Reading substitutions in a nanobody against a Fibrobacter HipA-domain protein

The starting design is a nanobody of 119 residues, and it has no well-defined place on its target: the modelling does not settle on a pose it can trust. The target is a Fibrobacter protein containing HipA N-terminal subdomain 1, and the sequence used may be just one domain of it.

Target sequence: MNSHKIRSACVFYNNILAGYLLQNSRSYTFLYDSNYVVSQNPSIALDMPKKKRLFRSSYLFPYFQGLLPEGANKAFYCERLGIKRTDKFAMLLNLASHETIGAVTIRERSH

Starting design: EVQLVESGGGVVQPGGSLRLSCAASGSSISNAIMAWYRQAPGKQRELVALIDKNGVTESADSVKGRFTISRVNAKDTVYLQMNSLRPEDTALYYCYMLLVRRTPSTQYWGQGTLVTVSS

Predicted starting complex, target first:
Amino acid sequence: MNSHKIRSACVFYNNILAGYLLQNSRSYTFLYDSNYVVSQNPSIALDMPKKKRLFRSSYLFPYFQGLLPEGANKAFYCERLGIKRTDKFAMLLNLASHETIGAVTIRERSH
Amino acid sequence: EVQLVESGGGVVQPGGSLRLSCAASGSSISNAIMAWYRQAPGKQRELVALIDKNGVTESADSVKGRFTISRVNAKDTVYLQMNSLRPEDTALYYCYMLLVRRTPSTQYWGQGTLVTVSS
Repeated sequence: MNSHKIRSACVFYNNILAGYLLQNSRSYTFLYDSNYVVSQNPSIALDMPKKKRLFRSSYLFPYFQGLLPEGANKAFYCERLGIKRTDKFAMLLNLASHETIGAVTIRERSH
Repeated sequence: EVQLVESGGGVVQPGGSLRLSCAASGSSISNAIMAWYRQAPGKQRELVALIDKNGVTESADSVKGRFTISRVNAKDTVYLQMNSLRPEDTALYYCYMLLVRRTPSTQYWGQGTLVTVSS
């Protein structure tokens, strides 16, 4: 892993920019967008209240883990996309960008 | 080409202060999230503080109340004021820039500036 690169994605709620998900080699950071915090839109997860704004974890946050495929579907998509089965960030970007379960989407771009 | 150049590192006594600067060239910082990360020898790189495009800051619990990040968009420069320095703050400090735009977001890193806190 290049220790200088942090992979990043924009997280949207109903197509409104909610925040940023960042990964370095061993940890994840989620930061709510400051405009989102003051809006009437809800926190994206119960364990990530927007009032706190900044979250750090050694695991992909449970909300985002719940968006990923499991079992045979995981194996199928990882093979088709050339993604390591352990690379949850890559799976999120490839699988949650357009066809969401619920209101949240995850993209590399801010729109 | 976007470049980040850090400066202001040095050797300082415990309890002392330093001010780090990060000058960006090749892009405006106005629409970027700017941050400082640090890496001590043998340790993982960790977030120290960040400041978003609206000037709202967040910092690691270990530096809260002692370090202040700020930005001056007109100079394309970000600062880290470090007060009440401790030996455990000794690290290579890196400037980080995340450009959030319609195309894929782009990240940039500086080469780092060394801060040594020793008695």

All structures here are computed, and the effect of each substitution is inferred from the predicted interface, not measured. Residues are numbered sequentially along each chain, not by an antibody scheme. Substitutions are always in the binder, and each mutant is made from, and compared with, the best design so far.

How would you rate Pro104Gly, in CDR3: helpful, harmful or neutral? It is predicted to hurt. Glycine frees a backbone that proline held rigid, but neither version finds a reliable pose, so there are no contacts to explain the drop. The starting design stays.

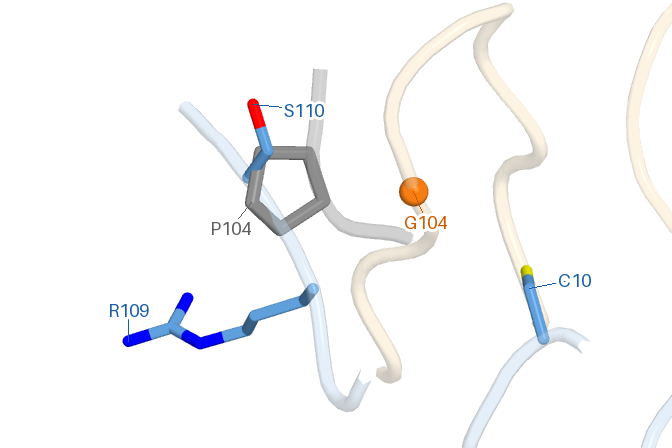
Pro104Gly near target Cys10, Arg109 and Ser110, with the old side chain in gray, the new one in orange and the target's residues in blue. Only one of the repeated predictions is pictured each time, with dashes for its possible hydrogen bonds; a bond that most other predictions lack is treated as absent in the text.

What is the binding consequence of Ser105Leu + Gln107Asn, both in CDR3? Predicted binding is enhanced, and a defined pose appears. Leu105 lies against the target strand formed by Ser8, Ala9 and Cys10, and makes a backbone hydrogen bond with target Glu108. Asn107 rests on target Ile6 and hydrogen bonds to its backbone. Leucine plausibly covers those small strand residues better than serine can, though this mutant cannot divide the credit. Both substitutions are carried forward.

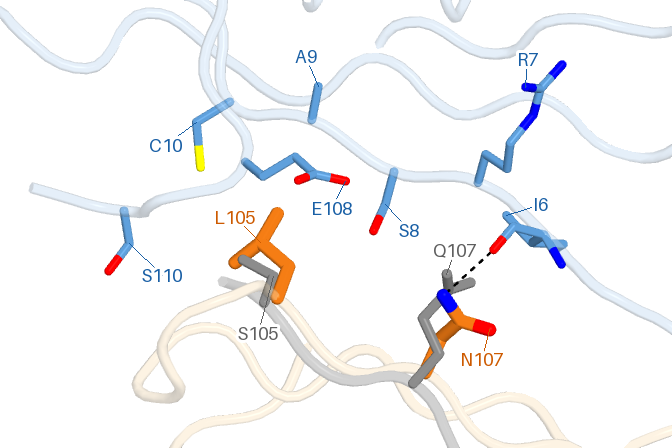
Ser105Leu + Gln107Asn beside target Ile6, Ser8, Ala9, Cys10 and Glu108.

Should Asn54Ala + Leu105Tyr bind worse than the best design so far? Yes, far worse by prediction, with no dependable pose. Alanine removes the hydrogen bond from Asn54, in CDR2, to target Ser34, while tyrosine puts a large ring where leucine fitted against the strand. Either could be responsible, and neither is kept.

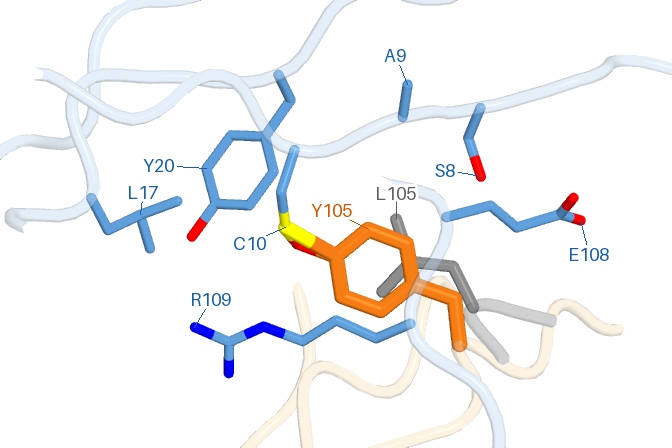
Leu105Tyr among target Ser8, Ala9, Cys10, Tyr20 and Glu108.

Does Asp52Arg, in CDR2, hurt or help? It is predicted to hurt badly, and the pose becomes uncertain. Asp52 hydrogen bonds to target Ser34 and forms a salt bridge with target Arg53. Arginine reverses the charge, probably turning attraction into repulsion, so Asp52 stays.

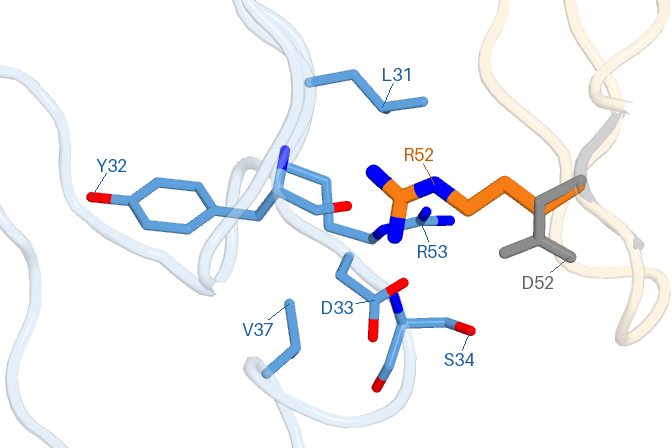
Asp52Arg overlaid near target Tyr32, Asp33, Ser34 and Arg53.

Is Val100Ile, in CDR3, helpful, harmful or neutral? The prediction is that it helps. Valine packs against target Tyr20, and its backbone hydrogen bonds to target Ser110. Isoleucine keeps the Tyr20 contact without that bond. Its extra carbon may cover the aromatic ring better while preserving valine's branched shape. Ile100 joins the best design so far.

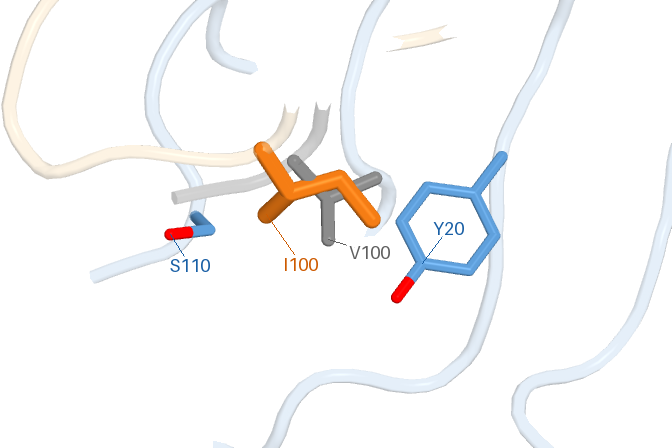
Val100Ile with target Tyr20 and Ser110.

What does Asp52Tyr do to binding? Predicted binding is greatly reduced, and no clear pose remains. A bulky, neutral ring cannot reproduce aspartate's salt bridge with target Arg53, and it may also crowd the space by target Ser34. The substitution is dropped.

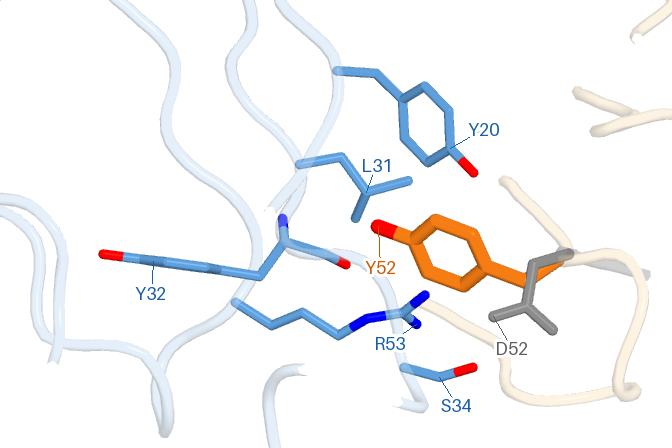
Asp52Tyr overlaid near target Leu31, Tyr32, Ser34 and Arg53.

Would Asn107Gln, which restores the starting residue, bind worse than the best design so far? Yes, it is predicted to be worse. Locally little seems wrong: asparagine packs on target Ile6 in the current model, and glutamine does so too, adding a hydrogen bond to its backbone. The losses lie in the binder's framework, where Arg45 leaves target His4, and Trp109 loses both its packing on target Asn2 and its hydrogen bond to the His4 backbone. The longer side chain may shift the target's N-terminal stretch away from the framework. Asn107 is retained.

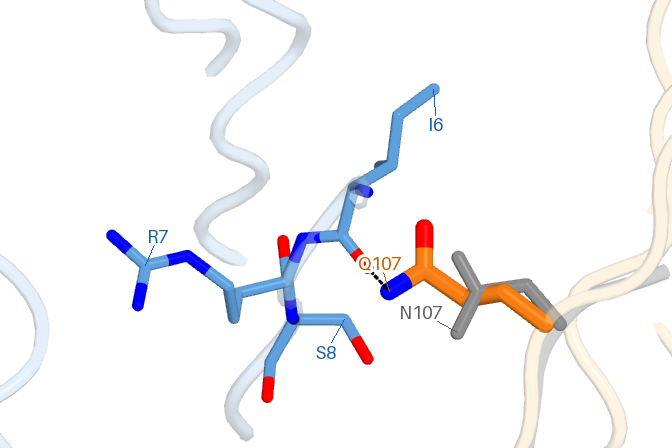
Asn107Gln beside target Ile6, Arg7 and Ser8.

Does Val56Ile, in CDR2, hurt or help? Neither, as predicted binding is about the same. Both side chains lie against target Ser34 and Arg53, so there seems to be room for the added carbon but nothing new for it to reach. Val56 stays.

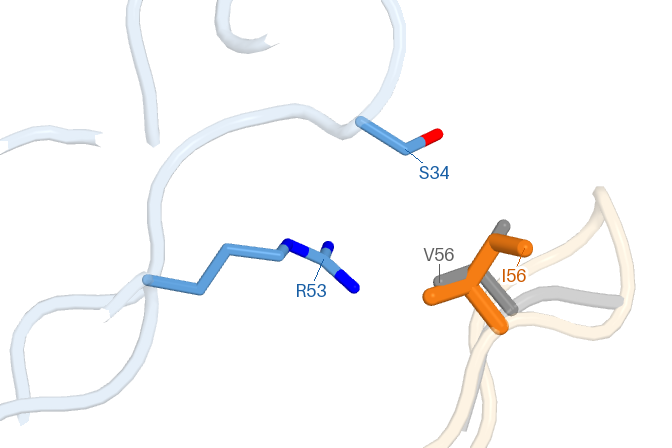
Val56Ile against target Ser34 and Arg53.

How does Asp52Asn rate: helpful, harmful or neutral? It is predicted to be very harmful, leaving no trustworthy pose. Asparagine is nearly the same size as aspartate and can still hydrogen bond, but it is uncharged. This points to the negative charge facing target Arg53 as the main thing Asp52 supplies, and aspartate is kept.

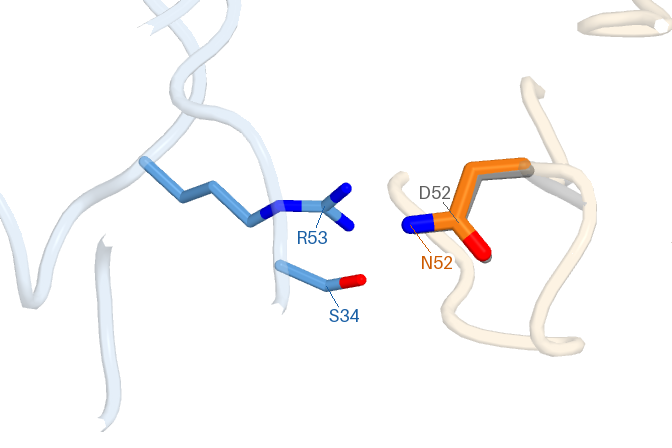
Asp52Asn overlaid near target Ser34 and Arg53.

What is the effect of Ile100Pro on binding? Modelled binding falls steeply, and the binder no longer settles in one place. Proline lacks isoleucine's reach toward target Tyr20, and it also restricts the backbone and removes its amide hydrogen. Lost packing, a distorted CDR3 or both could be the cause. Ile100 remains.

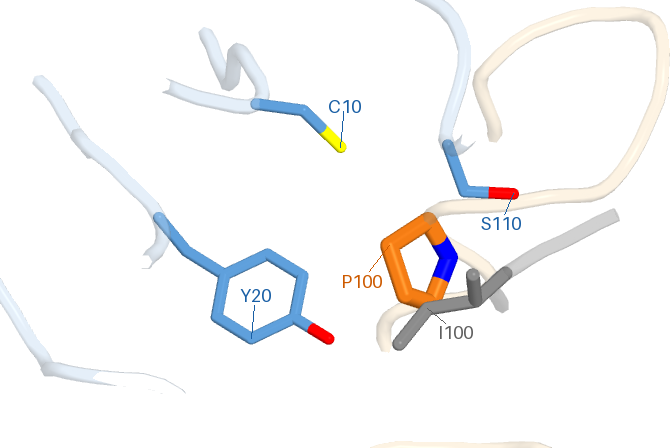
Ile100Pro overlaid near target Cys10, Tyr20 and Ser110.

Should Asp52Tyr + Asn54Glu bind worse than the best design so far? Yes, the prediction is worse, though a pose survives. Tyr52 trades aspartate's bonds with target Ser34 and Arg53 for a hydrogen bond to the backbone of target Tyr32. Glu54 keeps asparagine's hydrogen bond to target Ser34 but not the one to Asn35. Elsewhere, binder Leu47 gains contact with target Arg56, while binder Val56 leaves target Ser34 and binder Trp109 leaves target Asn2.

The loss is milder than with Asp52Tyr alone, so Glu54 partly compensates. It may do so by returning a negative charge to the loop, although it shows no salt bridge of its own. The pair is not adopted.

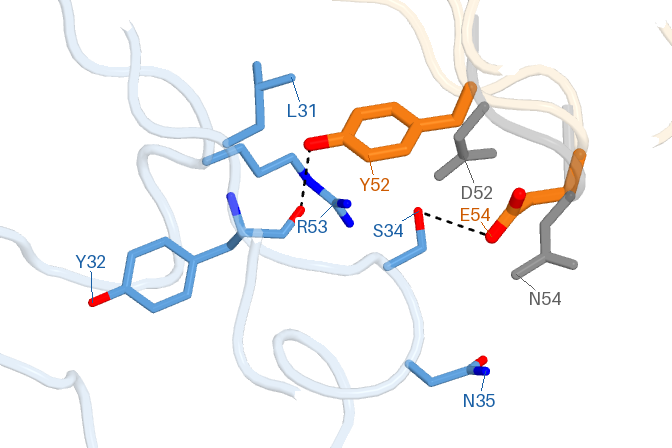
Asp52Tyr + Asn54Glu with target Tyr32, Ser34, Asn35 and Arg53.

Does Ile100Tyr hurt or help? It hurts greatly in the prediction, and the pose is no longer reliable. An aromatic ring might in principle stack on target Tyr20, but tyrosine is much larger than valine or isoleucine and carries a hydroxyl. The site appears to suit a compact, branched, aliphatic side chain, and Ile100 stays.

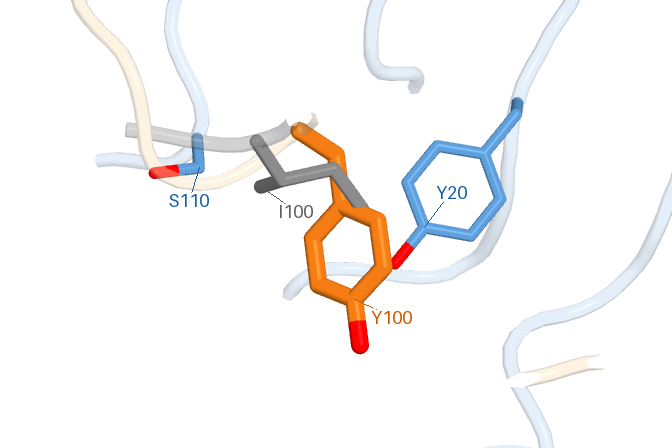
Ile100Tyr with target Tyr20 and Ser110.

Would you call Glu58Trp + Leu98Thr helpful, harmful or neutral? The pair is predicted to do severe harm, with no convincing pose. Glu58, in CDR2, packs on target Arg53 and Leu54 and forms a salt bridge with Arg53, which tryptophan cannot do. Leu98, in CDR3, only grazes target Ser8 and Leu22. The lost charge is the more obvious suspect, but the polar threonine could also disturb the loop, and the two are not tested apart. Both are discarded.

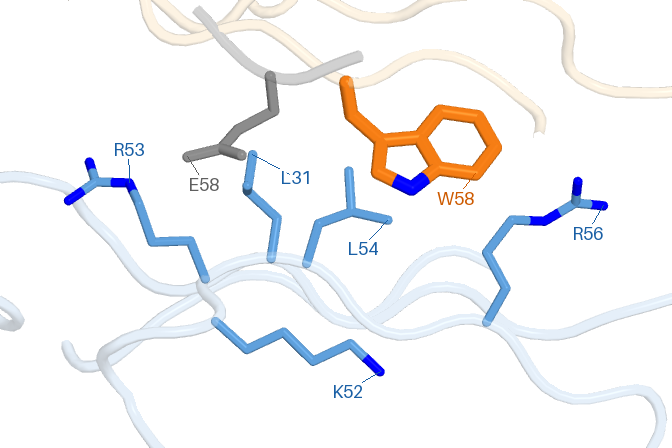
Glu58Trp near target Leu31, Arg53, Leu54 and Arg56.

What follows for binding from Pro104Arg + Asn107Glu? Predicted binding is sharply reduced, and the pose is in doubt. Pro104 only brushes target Glu108 and Arg109, whereas Asn107 packs on target Ile6. Glutamate brings extra length and a charge against that hydrophobic residue, and arginine brings bulk and a positive charge near target Arg109. The blame cannot be assigned, and neither is carried forward.

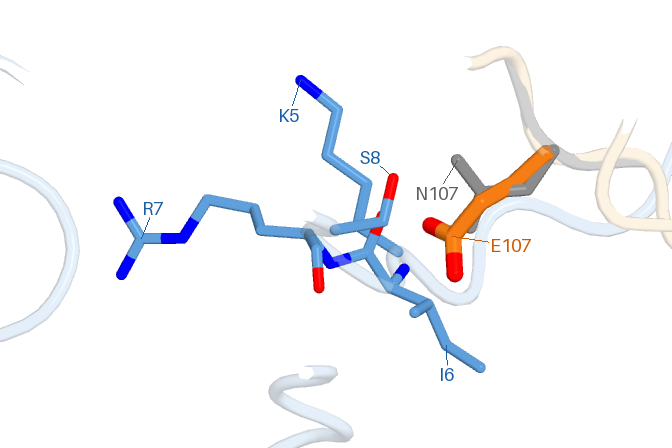
Asn107Glu overlaid near target Lys5, Ile6, Arg7 and Ser8.

Is Pro104Ser likely to bind worse than the best design so far? No, it is predicted to bind far better. Serine, like proline, makes only glancing contact with target Glu108 and Arg109, and the gains come elsewhere. The backbones of binder Arg101 and Arg102 now hydrogen bond with target Ser110, and framework Leu47 packs on target Arg56. Serine probably lets CDR3 take a shape that meets the target's C-terminal tail. Flexibility alone may not be the explanation, since glycine scored no gain here and in fact did worse, albeit in a design with no settled pose. Ser104 is carried forward.

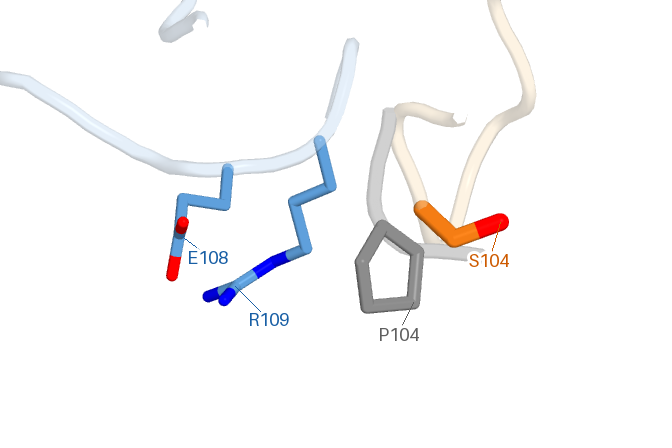
Pro104Ser beside target Glu108 and Arg109.

Does Ser104Ile hurt or help? It is predicted to hurt a great deal. Isoleucine gives up serine's light touch on target Glu108 and Arg109 and finds no lasting contact of its own, while the hydrogen bonds from binder Arg101 and Arg102 to target Ser110 disappear. A bulky, branched residue seems to disfavor the loop shape those bonds need. Ser104 stays.

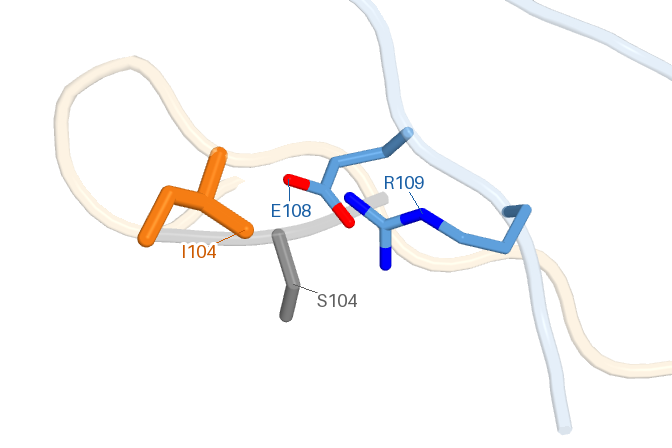
Ser104Ile beside target Glu108 and Arg109.

The best design overall is therefore Val100Ile + Pro104Ser + Ser105Leu + Gln107Asn, with every substitution in CDR3. It is predicted to bind far better than the start, and its interface is modelled with confidence.

Final design: EVQLVESGGGVVQPGGSLRLSCAASGSSISNAIMAWYRQAPGKQRELVALIDKNGVTESADSVKGRFTISRVNAKDTVYLQMNSLRPEDTALYYCYMLLIRRTSLTNYWGQGTLVTVSS

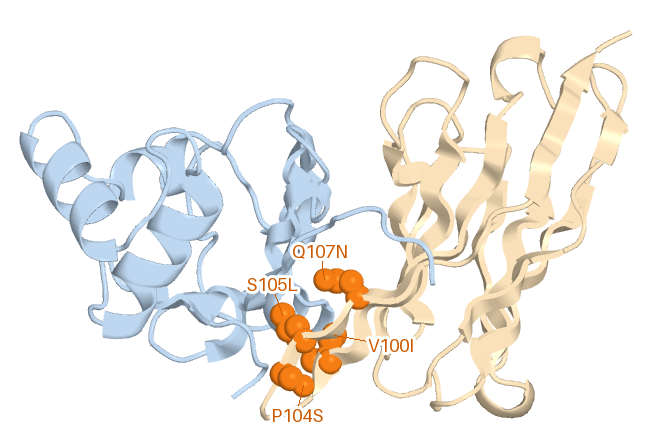
The final complex, with the target in pale blue, the binder in pale orange and the side chains that differ from the start as orange spheres.

What does this target want from a binder? In CDR2, the predictions favor Asp52 and Glu58 as acidic partners for target Arg53, with the firmest evidence for Asp52. Binder Asn54 supplies hydrogen bonds to the helix at target Ser34 and Asn35, and position 56 takes valine or isoleucine equally well.

In CDR3, they favor isoleucine at 100 against target Tyr20, leucine at 105 over the strand from target Ser8 to Cys10, and the short amide of asparagine at 107 by target Ile6. A small, polar serine at 104 appears to let binder Arg101 and Arg102 bond with target Ser110 and His111. The framework contributes too, with binder Arg45 and Trp109 on the target's N-terminal stretch and binder Leu47 on target Leu54 and Arg56.

The predictions argue against removing or reversing the charge at 52, putting proline or tyrosine at 100, placing isoleucine at 104, and lengthening the side chain at 107. Tryptophan at 58 and tyrosine at 105 also call for caution, though each is seen only alongside another substitution.